# Design review: a minibinder for an alphaproteobacterial SET domain-containing protein

The target is a SET domain-containing protein from Alphaproteobacteria, or possibly one domain of it.

Target sequence: MKLVVKKSPLHGKGLFAGEDIPWGVKIIEYKGERIGDAQALERIAEGADCIFELAEDQNLDGAVDGNEARYANHARRRPNCFILREDGHIWLVAGIEGIAKGEELTFDYGSDFYPPK

Starting binder: QSEVERIADRIKRIARSGFSVRFRFPDGTVAEVPSEQPSAHIALIGGKVYFQDKNGKLKLITEATLIEGVKQ

Modelled complex:
Amino acid sequence: MKLVVKKSPLHGKGLFAGEDIPWGVKIIEYKGERIGDAQALERIAEGADCIFELAEDQNLDGAVDGNEARYANHARRRPNCFILREDGHIWLVAGIEGIAKGEELTFDYGSDFYPPK
Amino acid sequence: QSEVERIADRIKRIARSGFSVRFRFPDGTVAEVPSEQPSAHIALIGGKVYFQDKNGKLKLITEATLIEGVKQ
Repeated sequence: MKLVVKKSPLHGKGLFAGEDIPWGVKIIEYKGERIGDAQALERIAEGADCIFELAEDQNLDGAVDGNEARYANHARRRPNCFILREDGHIWLVAGIEGIAKGEELTFDYGSDFYPPK
Repeated sequence: QSEVERIADRIKRIARSGFSVRFRFPDGTVAEVPSEQPSAHIALIGGKVYFQDKNGKLKLITEATLIEGVKQ
């Protein structure tokens, strides 16, 4: 899957499609260090900005051993991706409209990603 | 044209017109997808279409579950 990290008109760096991505394609796994709630809160207090909540007392810190998924930005209106939880892993997946080459990948962070939008 | 394609086309057309999409499932529950959020809630997995709630739980969508567009 061809993905490009570059400056985003939305926020900081963003993740962009390097090719057309059809609906339902698993684009990239959100990777990072698995940490508990206490450690996640400590890192947030120290300025961490890539914490994804998996479940109670289970979080991913995308800043540690992570990948380009951490650059996918939030969009409340018309996100083009959704999060798929599968066997304790998190995938960024192309939504019903697909994603055209050059579009920025976005998803609705909801309450699962810190910091909130 | 497959059922998946018919469902997808109908959902996209309703949402692009600015209407919410509403589903009634066999268990009697109703879900509504805002026109601004169809990609956040509509998943294609294993050749089937699902509604994904805020917790990530999946409910099967068929042509029988799709009720109507609702003007926002």

Every structure and outcome here reflects a computed view of the interface, not a laboratory measurement.

## The binder's strands and their surroundings

The first mutant combines S35Y, A43W and V49L, and predicted binding worsens sharply. In the starting binder, loop residue S35 grazes target R78, while strand residues A43 and V49 rest against target F82 and W23 respectively. The mutant cannot be placed reliably. All three side chains grow, so crowding is plausible, but no single mutation can be blamed.

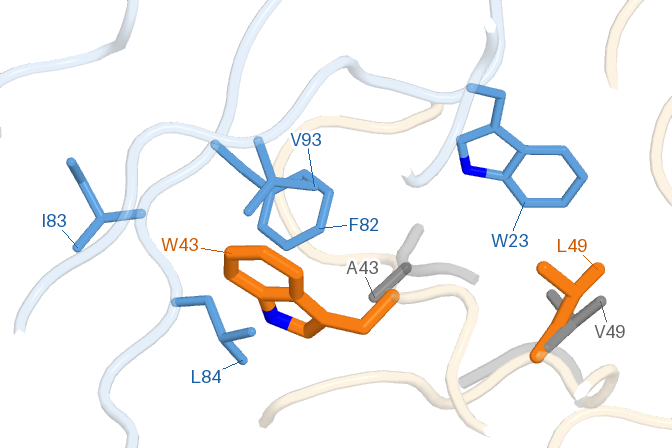
A43W and V49L laid onto the starting pose, with old side chains gray, new ones orange and target residues, including W23 and F82, blue. Here and below, any dashes link polar atoms that lie close in one sampled model; a bond that most other predictions lack is treated as absent in the text.

Predicted affinity for Q52Y is badly compromised. On strand 4, binder Q52 lies against target F82 and hydrogen-bonds to the backbone of target I83. Tyrosine yields no dependable pose, perhaps because its rigid ring does not fit there.

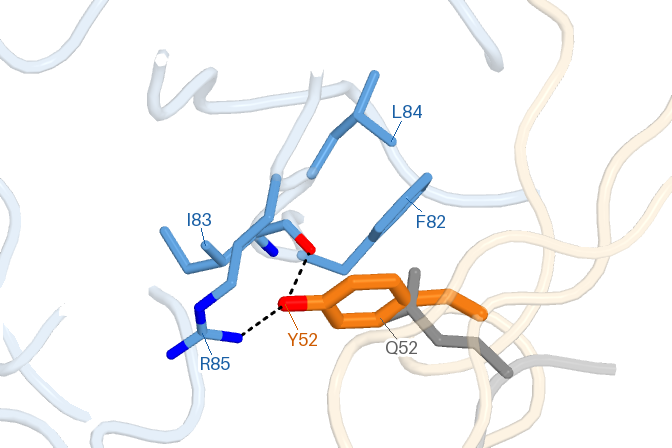
Q52Y beside target F82, I83 and L84.

Under A8F and Q37N, modelled affinity drops steeply. Binder A8, on the helix, touches target W23 and I96, and loop residue Q37 hydrogen-bonds to the backbone of target R76. The new arrangement is uncertain: phenylalanine may crowd the helix face, or the shorter asparagine may fail to reach.

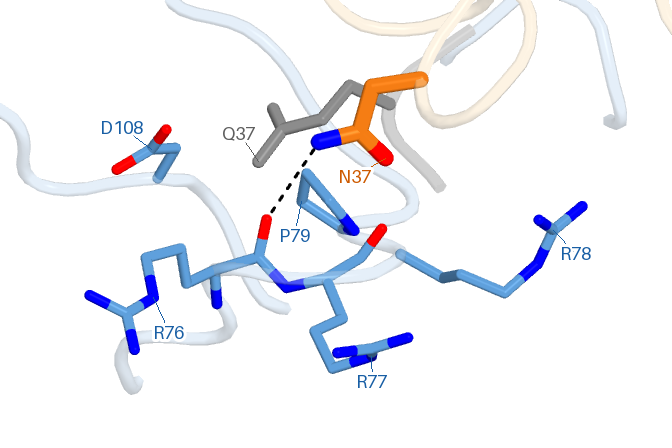
Q37N near target R76, R77 and D108.

## The loop beside target R77 and R78

Think of R16N, E36W and A43E as a predicted downgrade. Beforehand, binder R16 forms a salt bridge from the helix to target E97, E36 leans on target R77 and shares a backbone hydrogen bond with target R78, and A43 meets target F82. No trustworthy pose emerges. Losing the charge pair or putting an acid beside an aromatic ring could each contribute.

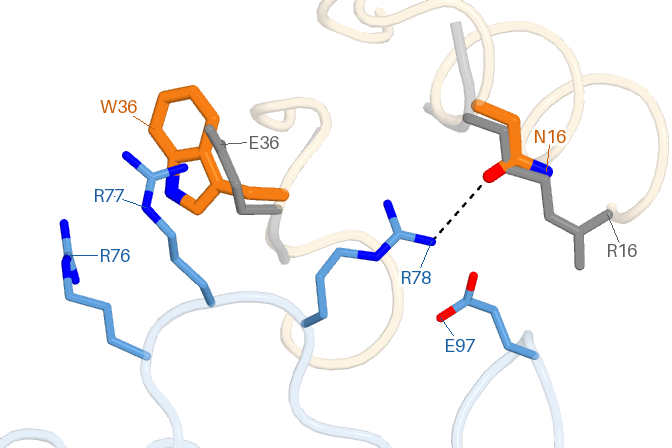
E36W and R16N with target R77, R78 and E97.

Next come E36D, I45V and I61L, and predicted binding improves. Binder D36 keeps the backbone bond, nestles against target R77 and R78, and adds a salt bridge to R77. V45, like isoleucine, only skims target L84, and binder position 61 makes no lasting contact. Elsewhere, binder L44 gains target G24, while V4's contact and I42's backbone bond with target W23 drop out. The shorter acid may position its charge better, though it is not tested alone. This mutant becomes the current lead.

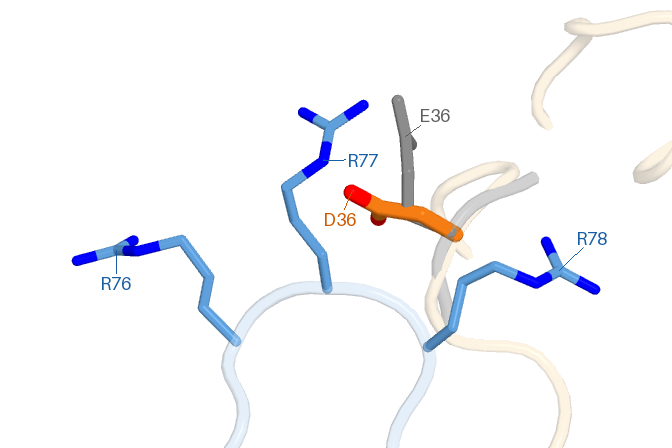
E36D beside target R76, R77 and R78.

## Around target F82

Predicted affinity for Q52L is improved. In the current lead, binder Q52 offers only its hydrogen bond to the backbone of target I83. Leucine trades that for contact with target F82, and binder V45 settles against target L84. A nonpolar side chain of moderate size seems to suit this hydrophobic patch. Q52L is carried forward.

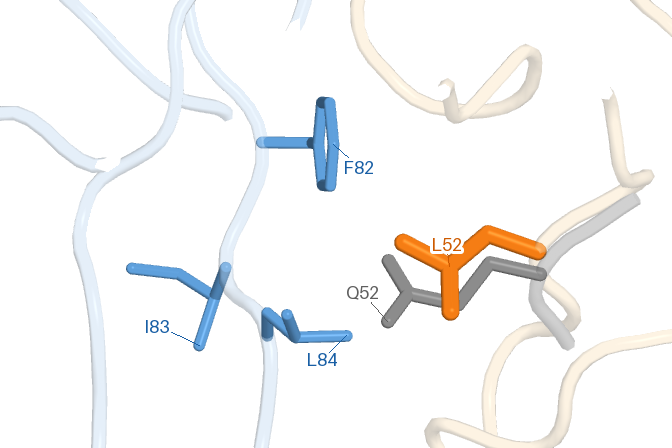
Q52L with target F82, I83 and L84.

Under A40F, V49A and L52I, computed affinity falls a long way. Binder loop residue A40 brushes target P79, C81 and F82, while V49 and L52 sit against target W23 and F82 respectively. Without a credible new pose, added bulk at 40, lost bulk at 49 and altered branching at 52 all remain suspects.

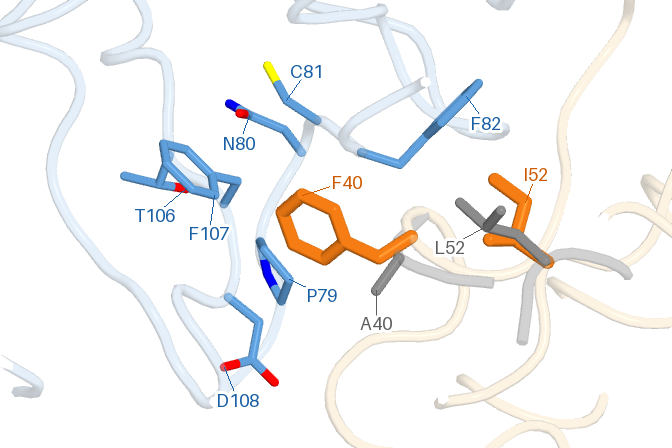
A40F and L52I laid onto the current lead's pose, near target P79, C81 and F82.

## The contact loop and the patch at target W23 and I96

Consider D36E, Q37E and G47D a large downgrade in predicted binding. Binder D36 holds the salt bridge to target R77, Q37 here hydrogen-bonds to both target D108 and the R76 backbone, and loop residue G47 has no regular partner. The mutant's placement is unresolved. An acid at 37 might repel target D108, despite the arginines nearby.

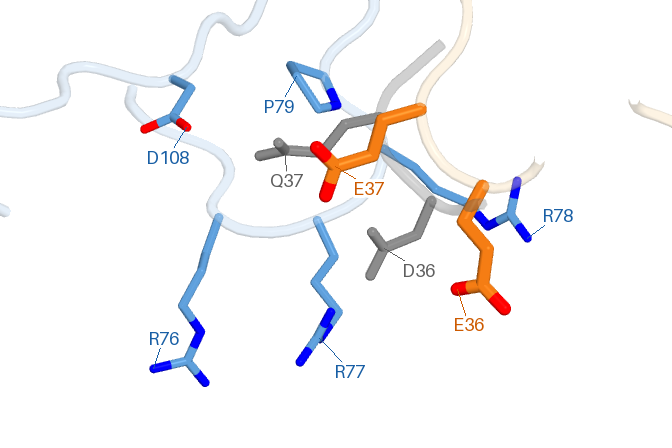
D36E and Q37E near target R76, R77 and D108.

With V4F and I11M, predicted binding worsens greatly. On the binder's helix, V4 meets target W23 in the current lead, and I11 meets target I96. Both replacements are hydrophobic, yet no reliable complex results, suggesting that shape matters as well.

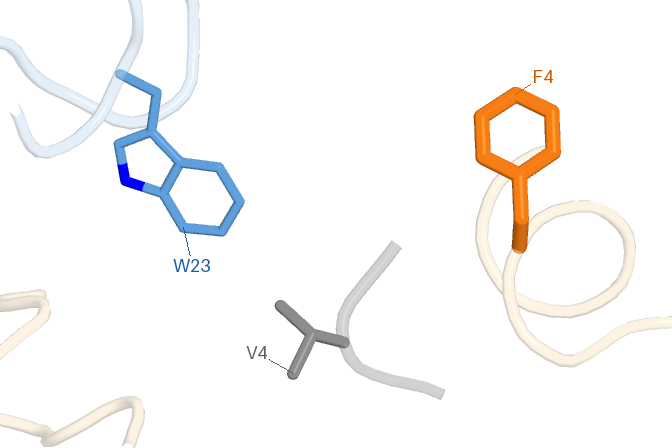
V4F laid onto the current lead's pose beside target W23.

Expected affinity for I42Y, L44I and L52F is severely compromised. Binder I42 touches target I96 and hydrogen-bonds through its backbone to target W23. L44 covers target W23 and G24, and L52 covers target F82. The mutant has no convincing pose, possibly because new rings or shifted branching keep these strands from lying close to the target.

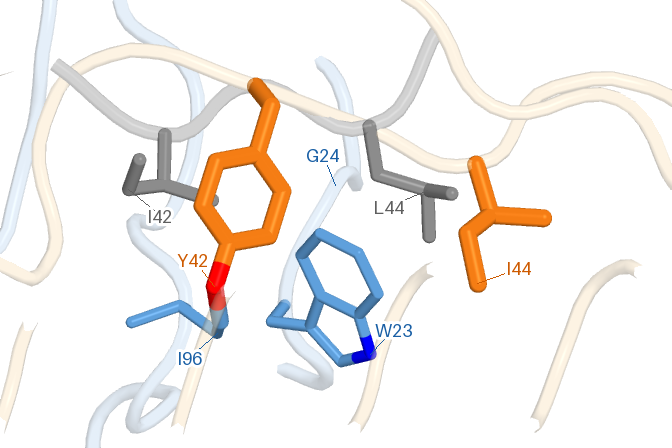
I42Y and L44I with target W23, G24 and I96.

Under D36V, L52V and L58F, modelled affinity plunges, and the binder's position becomes unclear. Valine cannot reproduce binder D36's salt bridge to target R77, and at 52 it may fall short of target F82. Binder L58, on strand 5, has only a glancing contact with target L84 to lose. The individual effects cannot be separated.

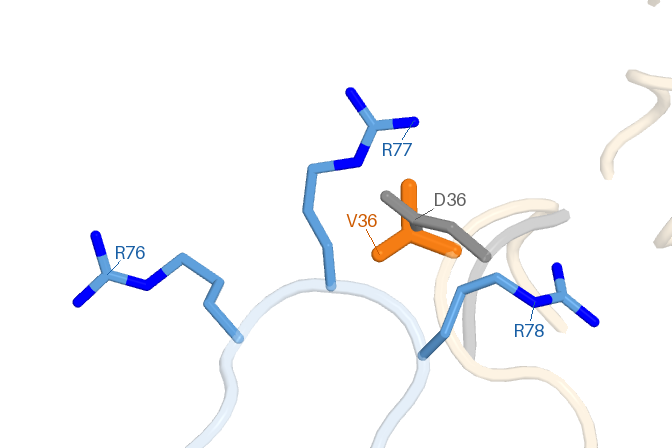
D36V laid onto the current lead's pose near target R77 and R78.

Think of I11L, K12T and K54A as a major predicted downgrade. Binder I11 and K12 both press on target I96, while loop residue K54 scarcely reaches target D112. No firm pose is found. Reshaping the cover over I96 could be responsible, as could threonine's poor fit in helices.

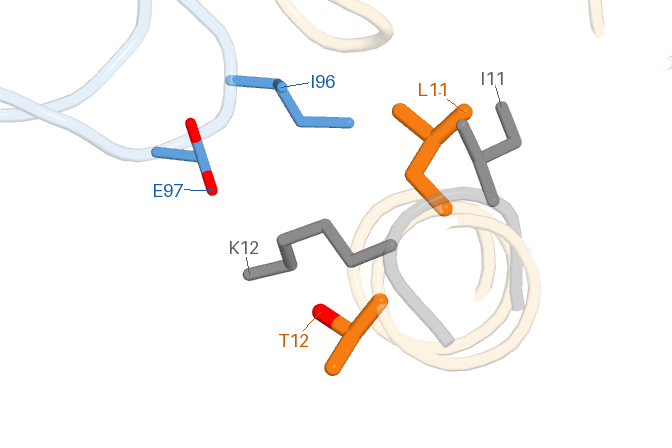
I11L and K12T beside target I96 and E97.

For A8G, A43V and L44G, predicted binding is much worse, with no well-defined complex. Glycine removes the side chains that binder A8 and L44 lay against target W23, and may also loosen the helix and strand. Valine adds bulk where binder A43 meets target F82, which could compound the loss.

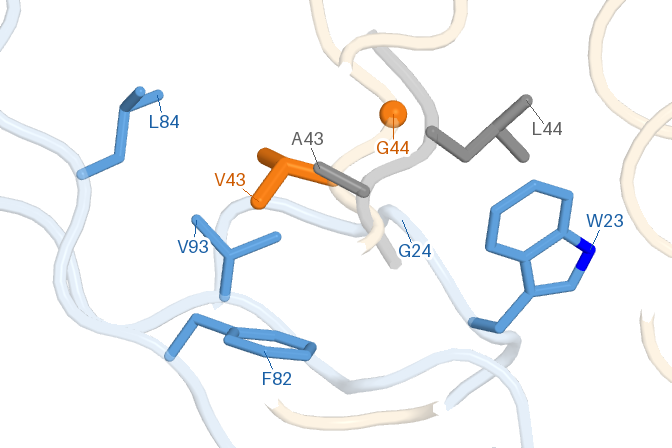
L44G and A43V with target W23, G24 and F82.

Predicted affinity for E32Q, P38V and L66K is improved. Binder V38 contacts target I96 just as proline does, and strand positions 32 and 66 make no persistent contact before or after. Binder K12 gains target E97, and D36 shifts its packing from target R77 to R78. Meanwhile, binder A8 loses target I96 and Q37 loses its bond to target D108. These exchanges do not clearly explain the gain. All three mutations join the current lead.

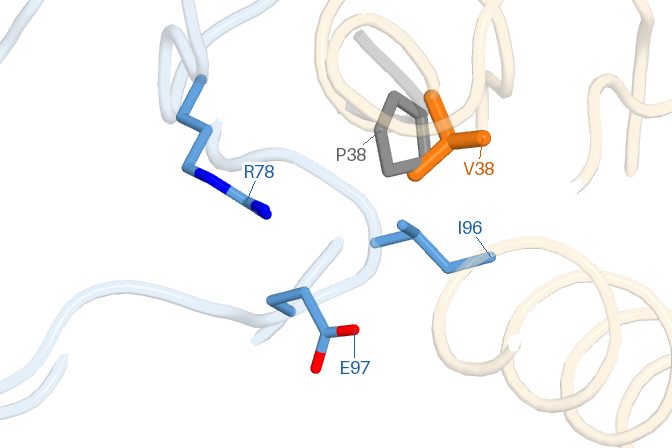
P38V near target R78, I96 and E97.

Under D36S and Q37D, computed affinity goes down sharply. Binder S36 retains the backbone bond to target R78 but loses the packing there and the salt bridge to target R77. D37 merely grazes target R76, giving up glutamine's hydrogen bond. Binder V38 and S39 also release target I96 and G95 respectively, although V4 and A8 regain target W23 and I96. The loop's backbone bond apparently cannot make up for its lost side-chain interactions.

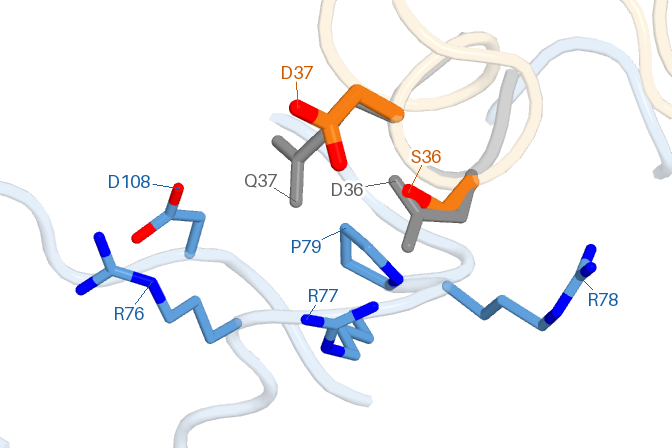
D36S and Q37D with target R76, R77 and R78.

## Strand contacts with target L84 and W23

Consider the reversion V45I a large predicted downgrade. Binder V45 sits against target L84, whereas isoleucine hardly touches it despite being bigger. This isolates a preference for valine in the current lead, perhaps because the extra carbon disturbs the seating of strand 3.

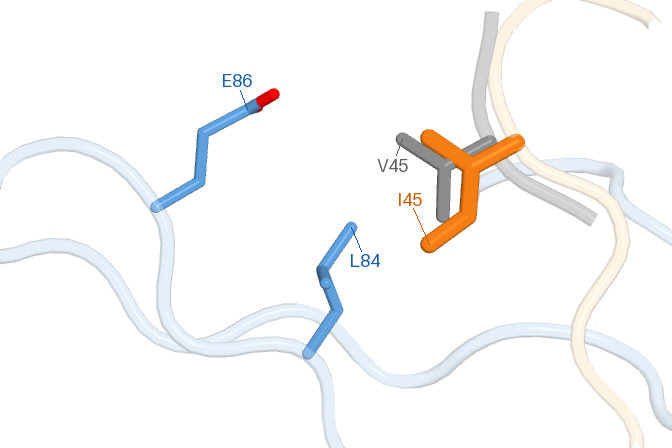
V45I beside target L84 and E86.

With P34R and V49P, predicted binding improves. Binder loop position 34 has no stable target contact either way, and P49 only brushes target W23, which valine rests against. Binder V4 and A8 recover target W23 and I96 respectively, while S39 loses target G95. The helix may seat better, but contacts at the mutated positions do not explain the gain. Both mutations are kept.

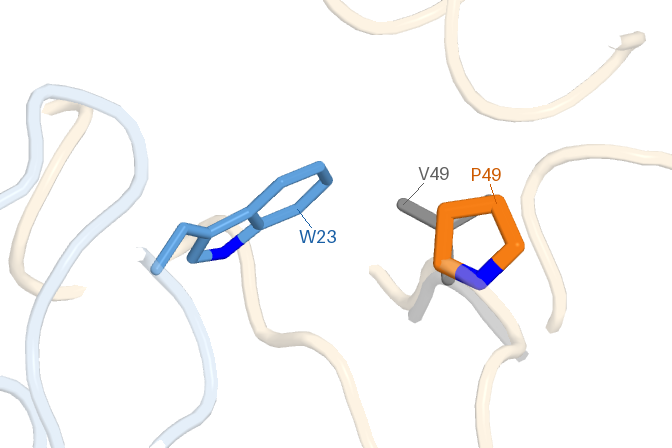
V49P beside target W23.

## The whole interface

The best design carries E32Q, P34R, E36D, P38V, I45V, V49P, Q52L, I61L and L66K. Its interface is modelled with confidence, and it is predicted to bind far better than the starting binder.

Final binder: QSEVERIADRIKRIARSGFSVRFRFPDGTVAQVRSDQVSAHIALVGGKPYFLDKNGKLKLLTEATKIEGVKQ

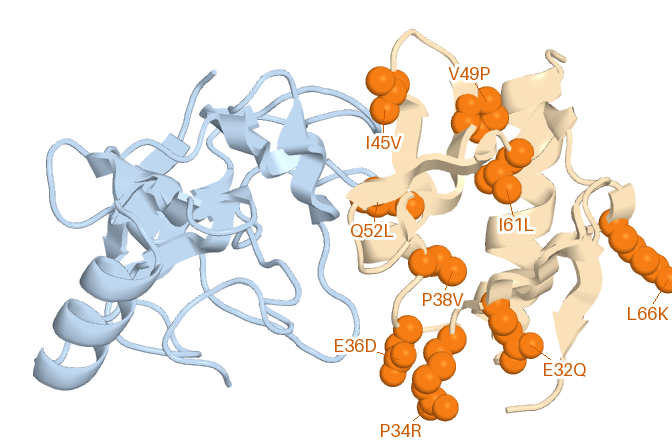
The final complex, with the target pale blue, the binder pale orange and side chains that differ from the start as orange spheres.

The predictions favor mostly aliphatic cover for target W23 and I96, supplied by binder V4, A8, I11, V38, I42 and L44, with basic K12 and R16 beside target E97. At target F82 and L84, they favor small A43, leucine at 52 and valine at 45, the last two supported by single mutations. In the binder's loop, they favor aspartate at 36 to pair with target R77 and neutral glutamine at 37 to reach the backbone of target R76.

They disfavor replacing that loop pair, stripping contact residues to glycine and adding aromatic bulk at the interface. Every mutant with a new aromatic ring fares worse, although only Q52Y tests one alone. Even conservative hydrophobic swaps deserve caution, since the modelled interface appears sensitive to exact side-chain shape.